# Editing a minibinder against a ChsH2 OB-fold protein

The target is a ChsH2 C-terminal OB-fold domain-containing protein from Pseudomonadota.

Target sequence: MQTAESRSPETQAAPSLAVLRCGACGKPTYPASAYGCQYCGAEPERGTVEQMPARGTLRNYVTVHAPLVRDMPPPFVVGEVDFAEGIREEVLLDVASEAELAPGMTVQGVIRADAPCGDRYPLRFVPASQEVQR

Starting binder sequence: GIDDYDDIEEIIYTFPREDDEDYLRIIITYENGLVDRIVIRFGDDGRTMEILDSNGRNRISFPLDDEDLEIILSYV

Co-folded model of the target and the binder:
């Protein structure tokens, strides 16, 4: 439902992470829907939702060769990414194989809503060299 | 099921019987030498899939929903 009709016609913004900026300690928690600040425990009502670039440093990655996630054809690659301000998240990497990857590289979020399992996992990550020149 | 995929040589499932933790370990060996090492943890806070590389040193978690878990358990 989420798809073409819900897009804002005025903007085509790059993908972002919605974070909860804590009103007590000033640190961000991901996702923005968290039950409260992960650092100090302040209630989420004391914070504000901010957008951060979906761009970070790839720490490690692994390929899954078995069909353990429904509608996700193997092989698929999962990575761990360091984003700004200490946010670390596991993400799907939209690459054909680990040959395109190296620890320490910059990766950039992209929307792949029409990919397999794209309704559940539309946000994927690619080496930034594939997206930076857009 | 999972054992329907071409090139699978062996699948090993390990259930804890005497541990404090609820988990299911799955090791899938393929004819070309690839290996999936997966640990699924069942906790009060939800379910995750831990994916280990071939050496078992790097671990990346991936959340599972109930339908994914039902499918995985149907193979056992």
């Amino acid at each position: 439902m989420q798809t073409a009709e819900s897009r804002s016609p005025e903007t085509q913004a790059a993908p972002s992470l919605a974070v909860l900026r804590c009103g007590a300690c000033g640190k961000p928690t991901y996702p923005a829907s968290a039950y409260g600040c992960q650092y100090c425990g302040a209630e989420p009502e004391r914070g504000t939702v901010e957008q951060m670039p979906a761009r970070g440093t790839l720490r490690n990655y692994v390929t899954v060769h078995a069909p353990l996630v429904r509608d996700m054809p193997p092989p698929f690659v999962v990575g761990e990414v360091d984003f700004a301000e200490g946010i670390r998240e596991e993400v799907l990497l939209d690459v054909a194989s680990e040959a395109e990857l190296a620890p320490g590289m910059t990766v950039q979020g992209v929307i792949r809503a029409d990919a397999p399992c794209g309704d559940r996992y539309p946000l994927r990550f690619v080496p930034a060299s594939q997206e930076v020149q857009r | 099921g999972i054992d329907d995929y071409d090139d699978i040589e062996e699948i090993i499932y390990t259930f804890p019987r005497e541990d404090d933790e609820d988990y299911l370990r799955i090791i899938i060996t393929y004819e070309n030498g690839l290996v999936d090492r997966i640990v699924i943890r069942f906790g009060d806070d939800g379910r995750t899939m831990e994916i280990l590389d071939s050496n078992g040193r790097n671990r990346i978690s991936f959340p599972l929903d109930d339908e994914d878990l039902e499918i995985i358990l149907s193979y056992v």

All structures and outcomes here are computed predictions rather than measurements.

## The binder's sheet and the Asp65 loop

In round 1, the binder edits Leu52Tyr + Ile60Leu + Asp65Asn are predicted to be very harmful. In the starting binder, Leu52 grazes target Val62, Ile60 rests on a patch that includes target Val62 and Val78, and Asp65 forms salt bridges with target Arg70 and Arg120. The variant has no reliable modelled pose, and this round alone cannot separate the three edits.

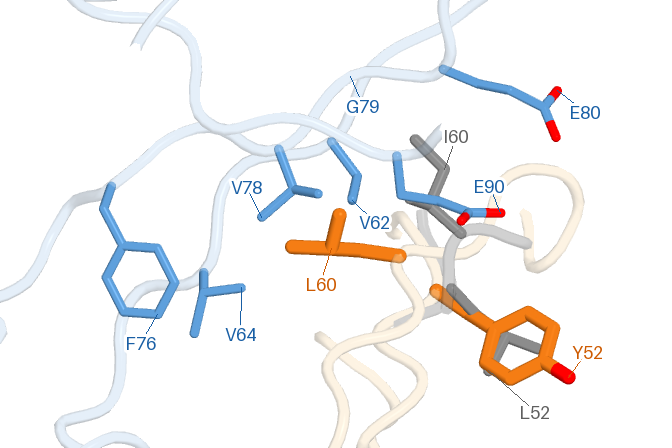
Ile60Leu and Leu52Tyr are overlaid on the earlier pose near target Val62, Val78 and Glu90, with old side chains gray, new ones orange and target residues blue. The close-ups each come from a single predicted structure, whose polar contacts are dashed; the text counts only contacts that most of the models share.

Round 2 applies Tyr30Phe to the starting binder and is predicted to be harmless, with no real gain. On the binder's second strand, Tyr30 lies against target His65 and hydrogen-bonds to the backbone of target His65 and Ala66. Phenylalanine lacks the hydroxyl for those bonds but packs against both residues, while binder Asp36 gains contact with target Val64. Packing may compensate for the lost bonds. The edit is not kept.

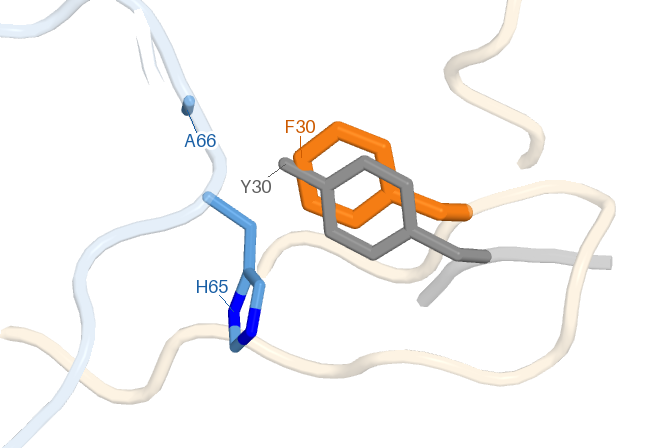
Tyr30Phe is shown beside target His65 and Ala66.

Asp65Asn alone, in round 3, is predicted to be very harmful. Asparagine is about the size of aspartate but carries no charge, so it cannot form this binder loop's salt bridges to target Arg70 and Arg120. No dependable pose emerges. The lost charge is the likely cause, and could be enough to explain round 1.

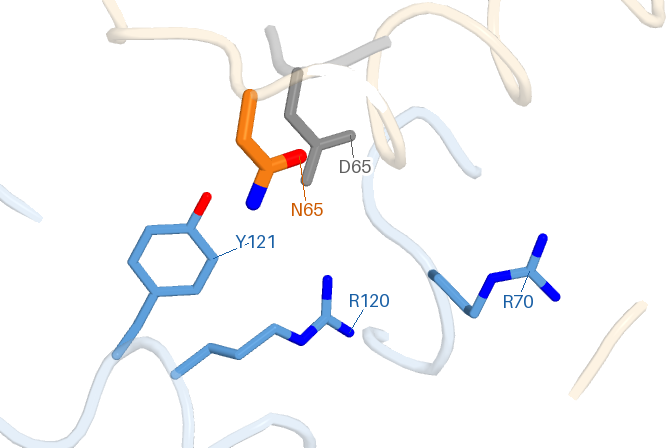
Asp65Asn is shown with target Arg70, Arg120 and Tyr121.

Round 4 combines Tyr30Phe + Leu52Tyr + Asn58Val, which is predicted to be helpful and becomes the best design so far. Binder Phe30 again packs against target His65 and Ala66, and Tyr52, like the leucine before it, only brushes target Val62. In a binder loop, Val58 now rests on target Asn60, which asparagine hardly reached. Elsewhere, binder Asp36 and Tyr75 gain contacts with target Val64 and Leu68 respectively, while binder Asp68 loses its salt bridge to target Arg70. Since Tyr30Phe alone was neutral, the gain plausibly involves position 52, position 58 or both.

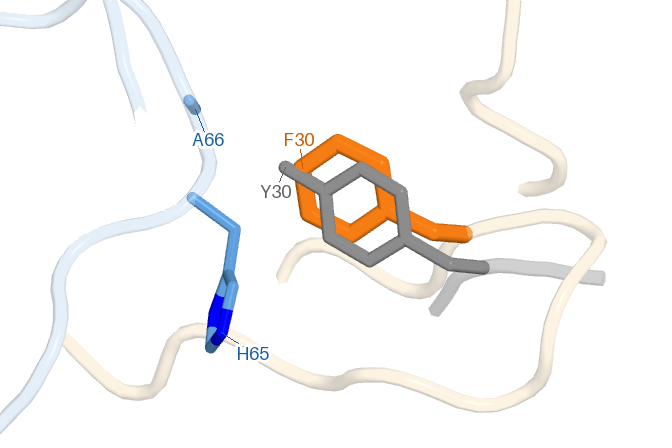
Tyr30Phe appears next to target His65 and Ala66.

Round 5 repeats Asp65Asn on this new background, and the prediction is again very harmful. Both of the position's salt bridges disappear, leaving Asn65 just grazing target Tyr121. Binder Phe62 also loses contact with target Val69, and binder Asp68 trades its hydrogen bond to the target Arg70 backbone for one to target Tyr121. The charge therefore seems to hold neighbouring contacts in place as well.

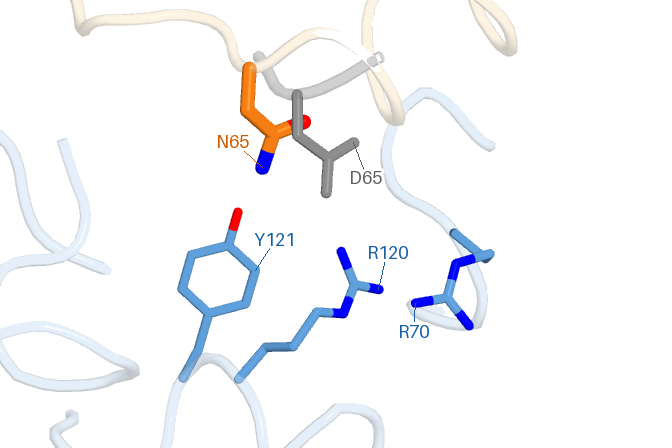
Target Arg70, Arg120 and Tyr121 are drawn around Asp65Asn.

## The patch around target Val62 and Val78

In round 6, Ile60Leu is predicted to be helpful, and it is carried forward. Both side chains reach from the binder's fifth strand to target Tyr61, Val62, Val78, Gly79 and Glu90, but leucine exchanges contact with target Asn60 for Glu80. Binder Ser61 gains a backbone hydrogen bond to target Glu90, and binder Tyr5 picks up target Pro74. Leucine branches farther from the backbone than isoleucine, which may let the strand settle more comfortably. This same edit was part of round 1, so a poor combination need not condemn each member.

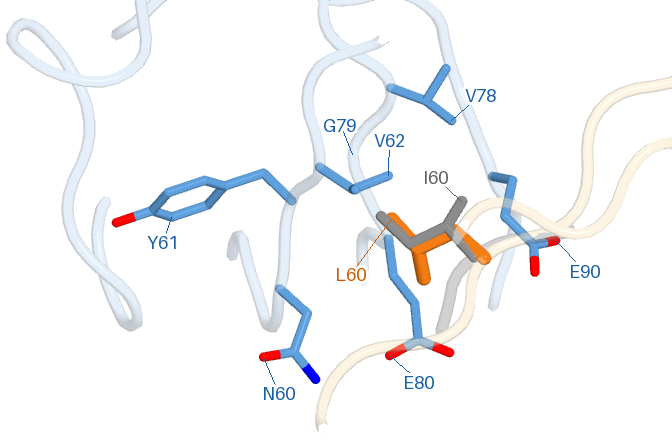
Ile60Leu is shown with target Asn60, Tyr61, Val62, Val78, Glu80 and Glu90.

Round 7 tries Ile51Val + Asp53Asn + Leu60Ile, a set predicted to be harmful. The smaller Val51 still touches target Val62 and Val64, and binder position 53 remains at the fringe of target Val62. Ile60 regains target Asn60, but the bond from binder Ser61 to target Glu90 is lost, as are the contacts of binder Tyr5 with target Pro74 and binder Phe62 with target Val78. Binder Val58 gains target Val62. The partial reversal of round 6 fits a preference for leucine, although the other edits may contribute.

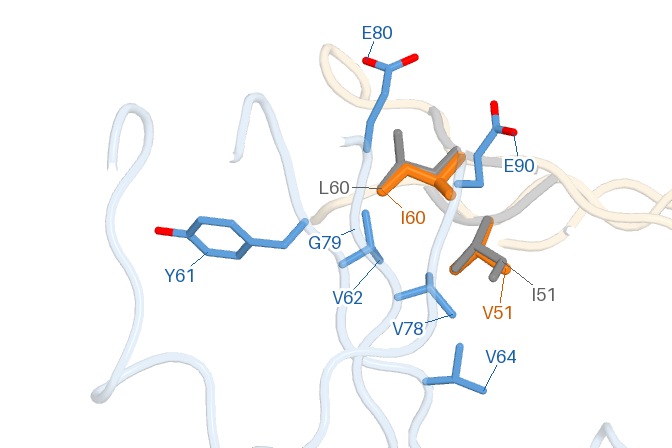
Leu60Ile and Ile51Val are shown near target Val62, Val64, Val78 and Glu90.

## The target loop from His65 to Arg70

For Tyr5Trp + Tyr52Lys + Asp68Arg, in round 8, the prediction is very harmful, with no trustworthy pose. Beforehand, binder Tyr5 lies against target Pro67 and Pro74, and binder Tyr52 skims target Val62. Asp68, on the binder's helix, touches target Val69, hydrogen-bonds to the target Arg70 backbone and pairs with target Arg120. A positive charge beside two arginines should be repelled, though its share of the damage is unknown.

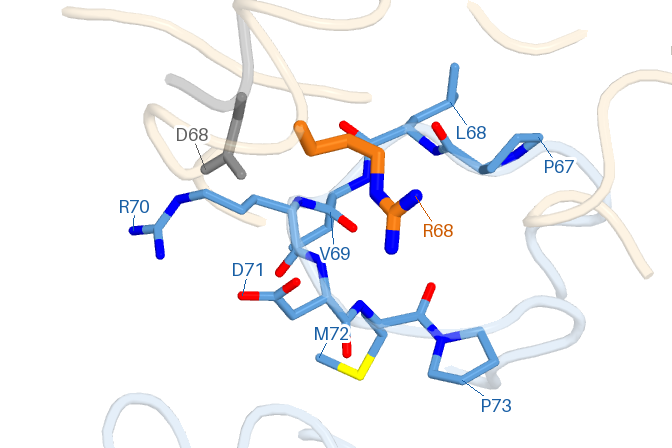
Asp68Arg is overlaid on the earlier pose beside target Pro67 through Pro73.

Round 9 makes the single edit Phe30Leu, predicted to be very harmful. Leucine keeps contact with target His65 but not Ala66, and binder Tyr5 loses target Pro74. Because tyrosine and phenylalanine performed alike here, the site appears to need a flat ring, which a branched hydrophobic side chain cannot supply.

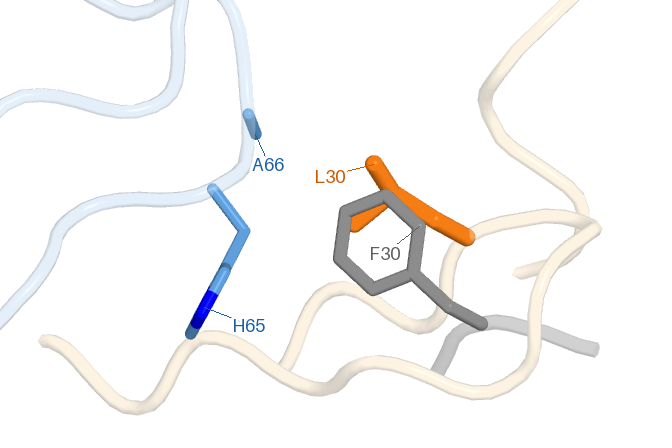
Phe30Leu is shown beside target His65 and Ala66.

Leu60Trp + Asp65Trp + Asp68Asn, in round 10, is predicted to be very harmful, and the binder cannot be placed with confidence. The edits remove two acids that paired with the target's arginines and put a bulky ring where Leu60 fitted against target Val62 and Val78. Losing Asp65 could suffice, so the round says little about tryptophan at position 60.

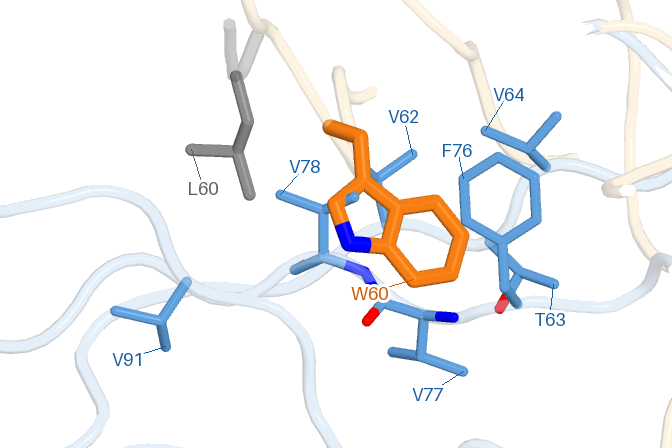
Leu60Trp is overlaid on the earlier pose near target Val62, Val64, Phe76 and Val78.

Round 11 brings Asp36Ser + Tyr52Arg + Leu60Pro, also predicted to be very harmful. Asp36, on the binder's third strand, had hydrogen-bonded to target His65 and to the backbone of target His65 and Ala66, and serine may be too short to do so. Arginine removes the ring at binder position 52. Proline lacks an amide hydrogen and could distort the strand where Leu60 met the target's valines. Without a reliable pose, these remain possibilities.

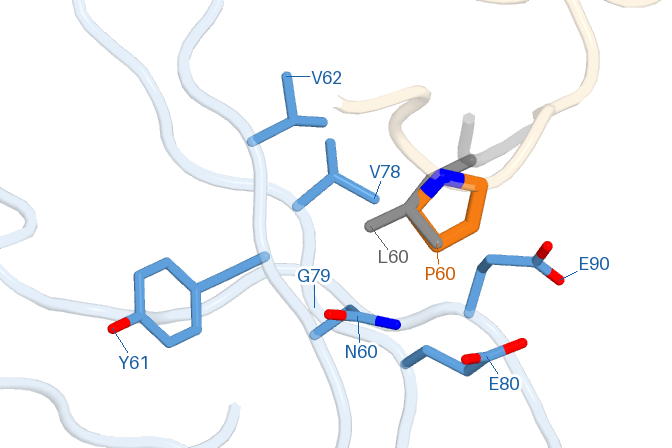
Leu60Pro is overlaid on the earlier pose near target Tyr61, Val62, Val78 and Glu90.

In round 12, Asp36Asn + Met49Leu + Leu64Phe is predicted to be very harmful and yields no convincing pose. Asparagine replaces one of Asp36's hydrogen-bond acceptors with a donor, which may suit the target backbone poorly. However, binder Met49 had packed against target Leu68, and binder Leu64 lay at the edge of target Leu68 and Val69, so their changed shapes could also be responsible.

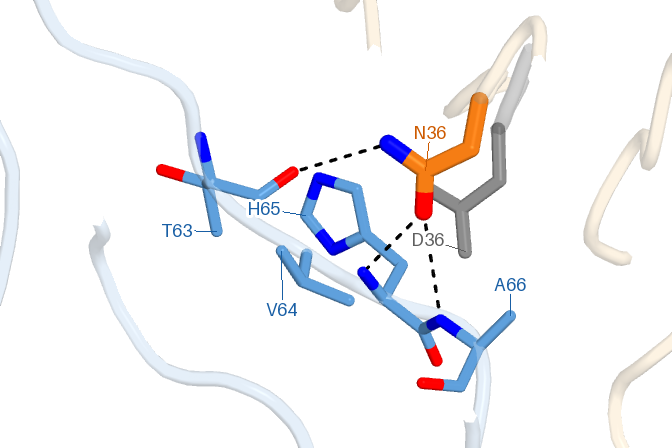
Asp36Asn is shown with target Thr63, Val64, His65 and Ala66.

Round 13 tests Tyr5Ser + Phe30His + Ser61Gly, which is predicted to be harmless but no improvement, and is not kept. Ser5 gives up tyrosine's contacts with target Pro67 and Pro74. His30 still packs against target His65 and Ala66, supporting the idea that a ring matters there. Gly61 retains the bond to target Glu90, which uses the binder's backbone. Binder Asp36 loses target Val64 and a hydrogen bond to target His65, and binder Asp65 loses its bridge to target Arg70, so some contacts seem dispensable in this combination.

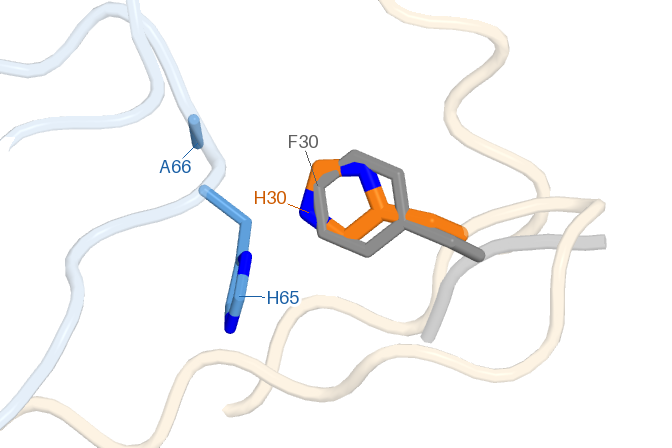
Phe30His is shown beside target His65 and Ala66.

With Asp36Leu + Asp68Thr + Tyr75Pro, round 14 is predicted to be very harmful. Leucine cannot make Asp36's side-chain hydrogen bonds to the target loop, and threonine cannot replace Asp68's salt bridge to target Arg120. Proline removes the tyrosine that bonded to the target Pro67 backbone and may disturb the binder's helix. The pose is too uncertain to distinguish these causes.

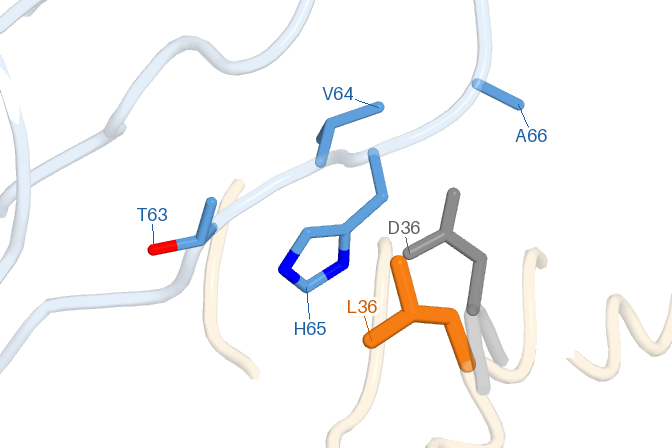
Asp36Leu is overlaid on the earlier pose beside target Thr63 through Ala66.

## Around target Asn60, Val62 and Leu68

Val58Ala, in round 15, is predicted to be harmful. Valine rested on target Asn60, whereas alanine makes no consistent target contact, and the backbone bond from binder Ser61 to target Glu90 disappears too. The larger side chain may steady the entry to the fifth strand, consistent with a role for Asn58Val in round 4.

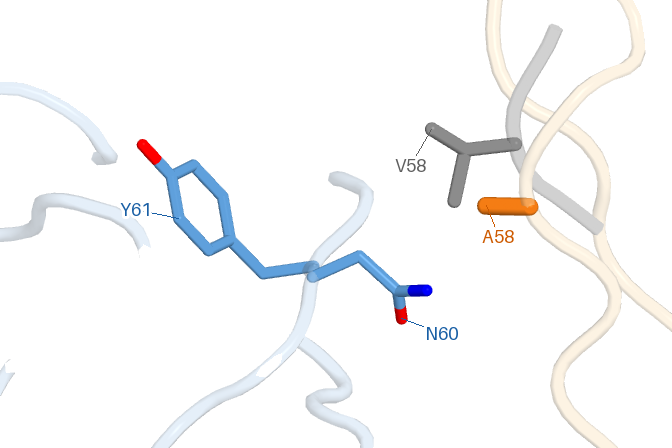
Val58Ala is shown with target Asn60 and Tyr61.

Round 16 introduces Met49Arg + Phe62Met + Asp65Ile, predicted to be very harmful, with no credible pose. Arginine puts charge where Met49 met the hydrophobic target Leu68. Methionine replaces a ring that lay against target Val69, Val78, Leu92 and Tyr121. Isoleucine removes Asp65's charge, a loss already costly by itself, so the other edits cannot be judged separately.

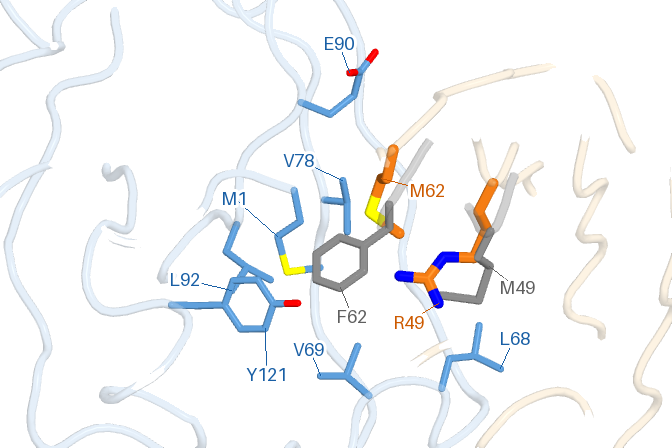
Phe62Met and Met49Arg are shown with target Leu68, Val69, Val78, Leu92 and Tyr121.

In round 17, Tyr52Val is predicted to be very harmful and leaves the pose unresolved. Tyr52, on the binder's fourth strand, makes only glancing contact with target Val62, so the contacts do not explain the result. Leucine also supported a pose in the starting binder, and a side chain larger than valine may be needed for the binder's own fold.

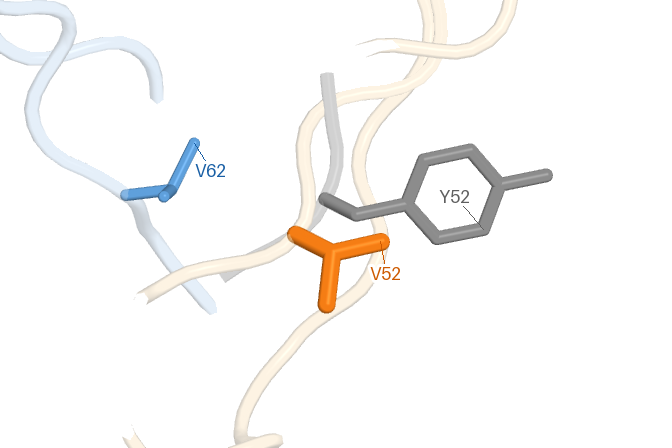
Tyr52Val is shown near target Val62.

Round 18 makes Ile2Leu, which is predicted to be helpful and is kept. Near the binder's N terminus, isoleucine had no lasting target contact, while leucine packs against target Pro67 and Leu68. Its different branching may let it cover this nonpolar part of the loop. Binder Asp68 also regains its salt bridge to target Arg70 while losing contact with target Val69.

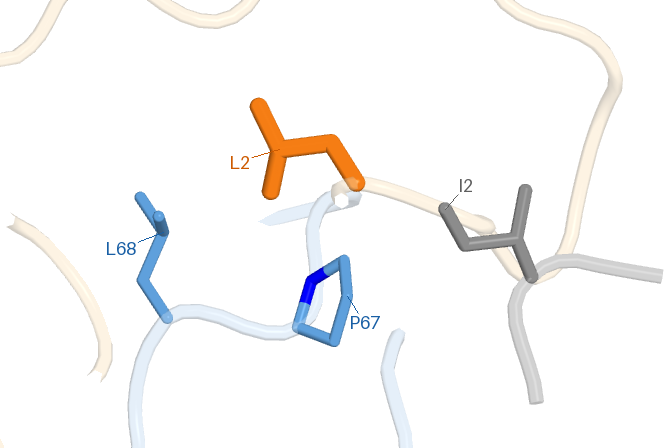
Ile2Leu is shown beside target Pro67 and Leu68, with the old binder overlaid on the new pose.

## The whole interface

The best design overall carries Ile2Leu + Tyr30Phe + Leu52Tyr + Asn58Val + Ile60Leu and is predicted to be far better than the start.

Final binder sequence: GLDDYDDIEEIIYTFPREDDEDYLRIIITFENGLVDRIVIRFGDDGRTMEIYDSNGRVRLSFPLDDEDLEIILSYV

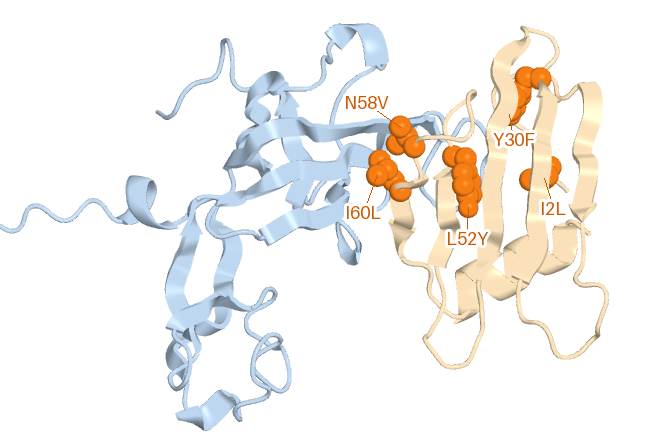
The final complex shows the target in pale blue, the binder in pale orange and the side chains that differ from the start as orange spheres.

The predictions favor acidic binder residues facing target Arg70 and Arg120. The evidence is strongest for Asp65, since Asp68 was changed only alongside other edits and Glu67 was never changed. Beside target His65 and Ala66, they favor a ring at binder position 30 and, less certainly, a hydrogen-bonding aspartate at 36.

Hydrophobic packing supplies much of the remaining modelled interface. Binder Ile51, Leu60 and Phe62 cover the target's valines, binder Val58 meets target Asn60, and binder Leu2, Ile38, Met49 and Ile72 surround target Leu68. The predictions argue against neutralizing binder position 65, placing leucine at 30, shrinking 58 to alanine, or placing valine at 52, even though that position scarcely meets the target.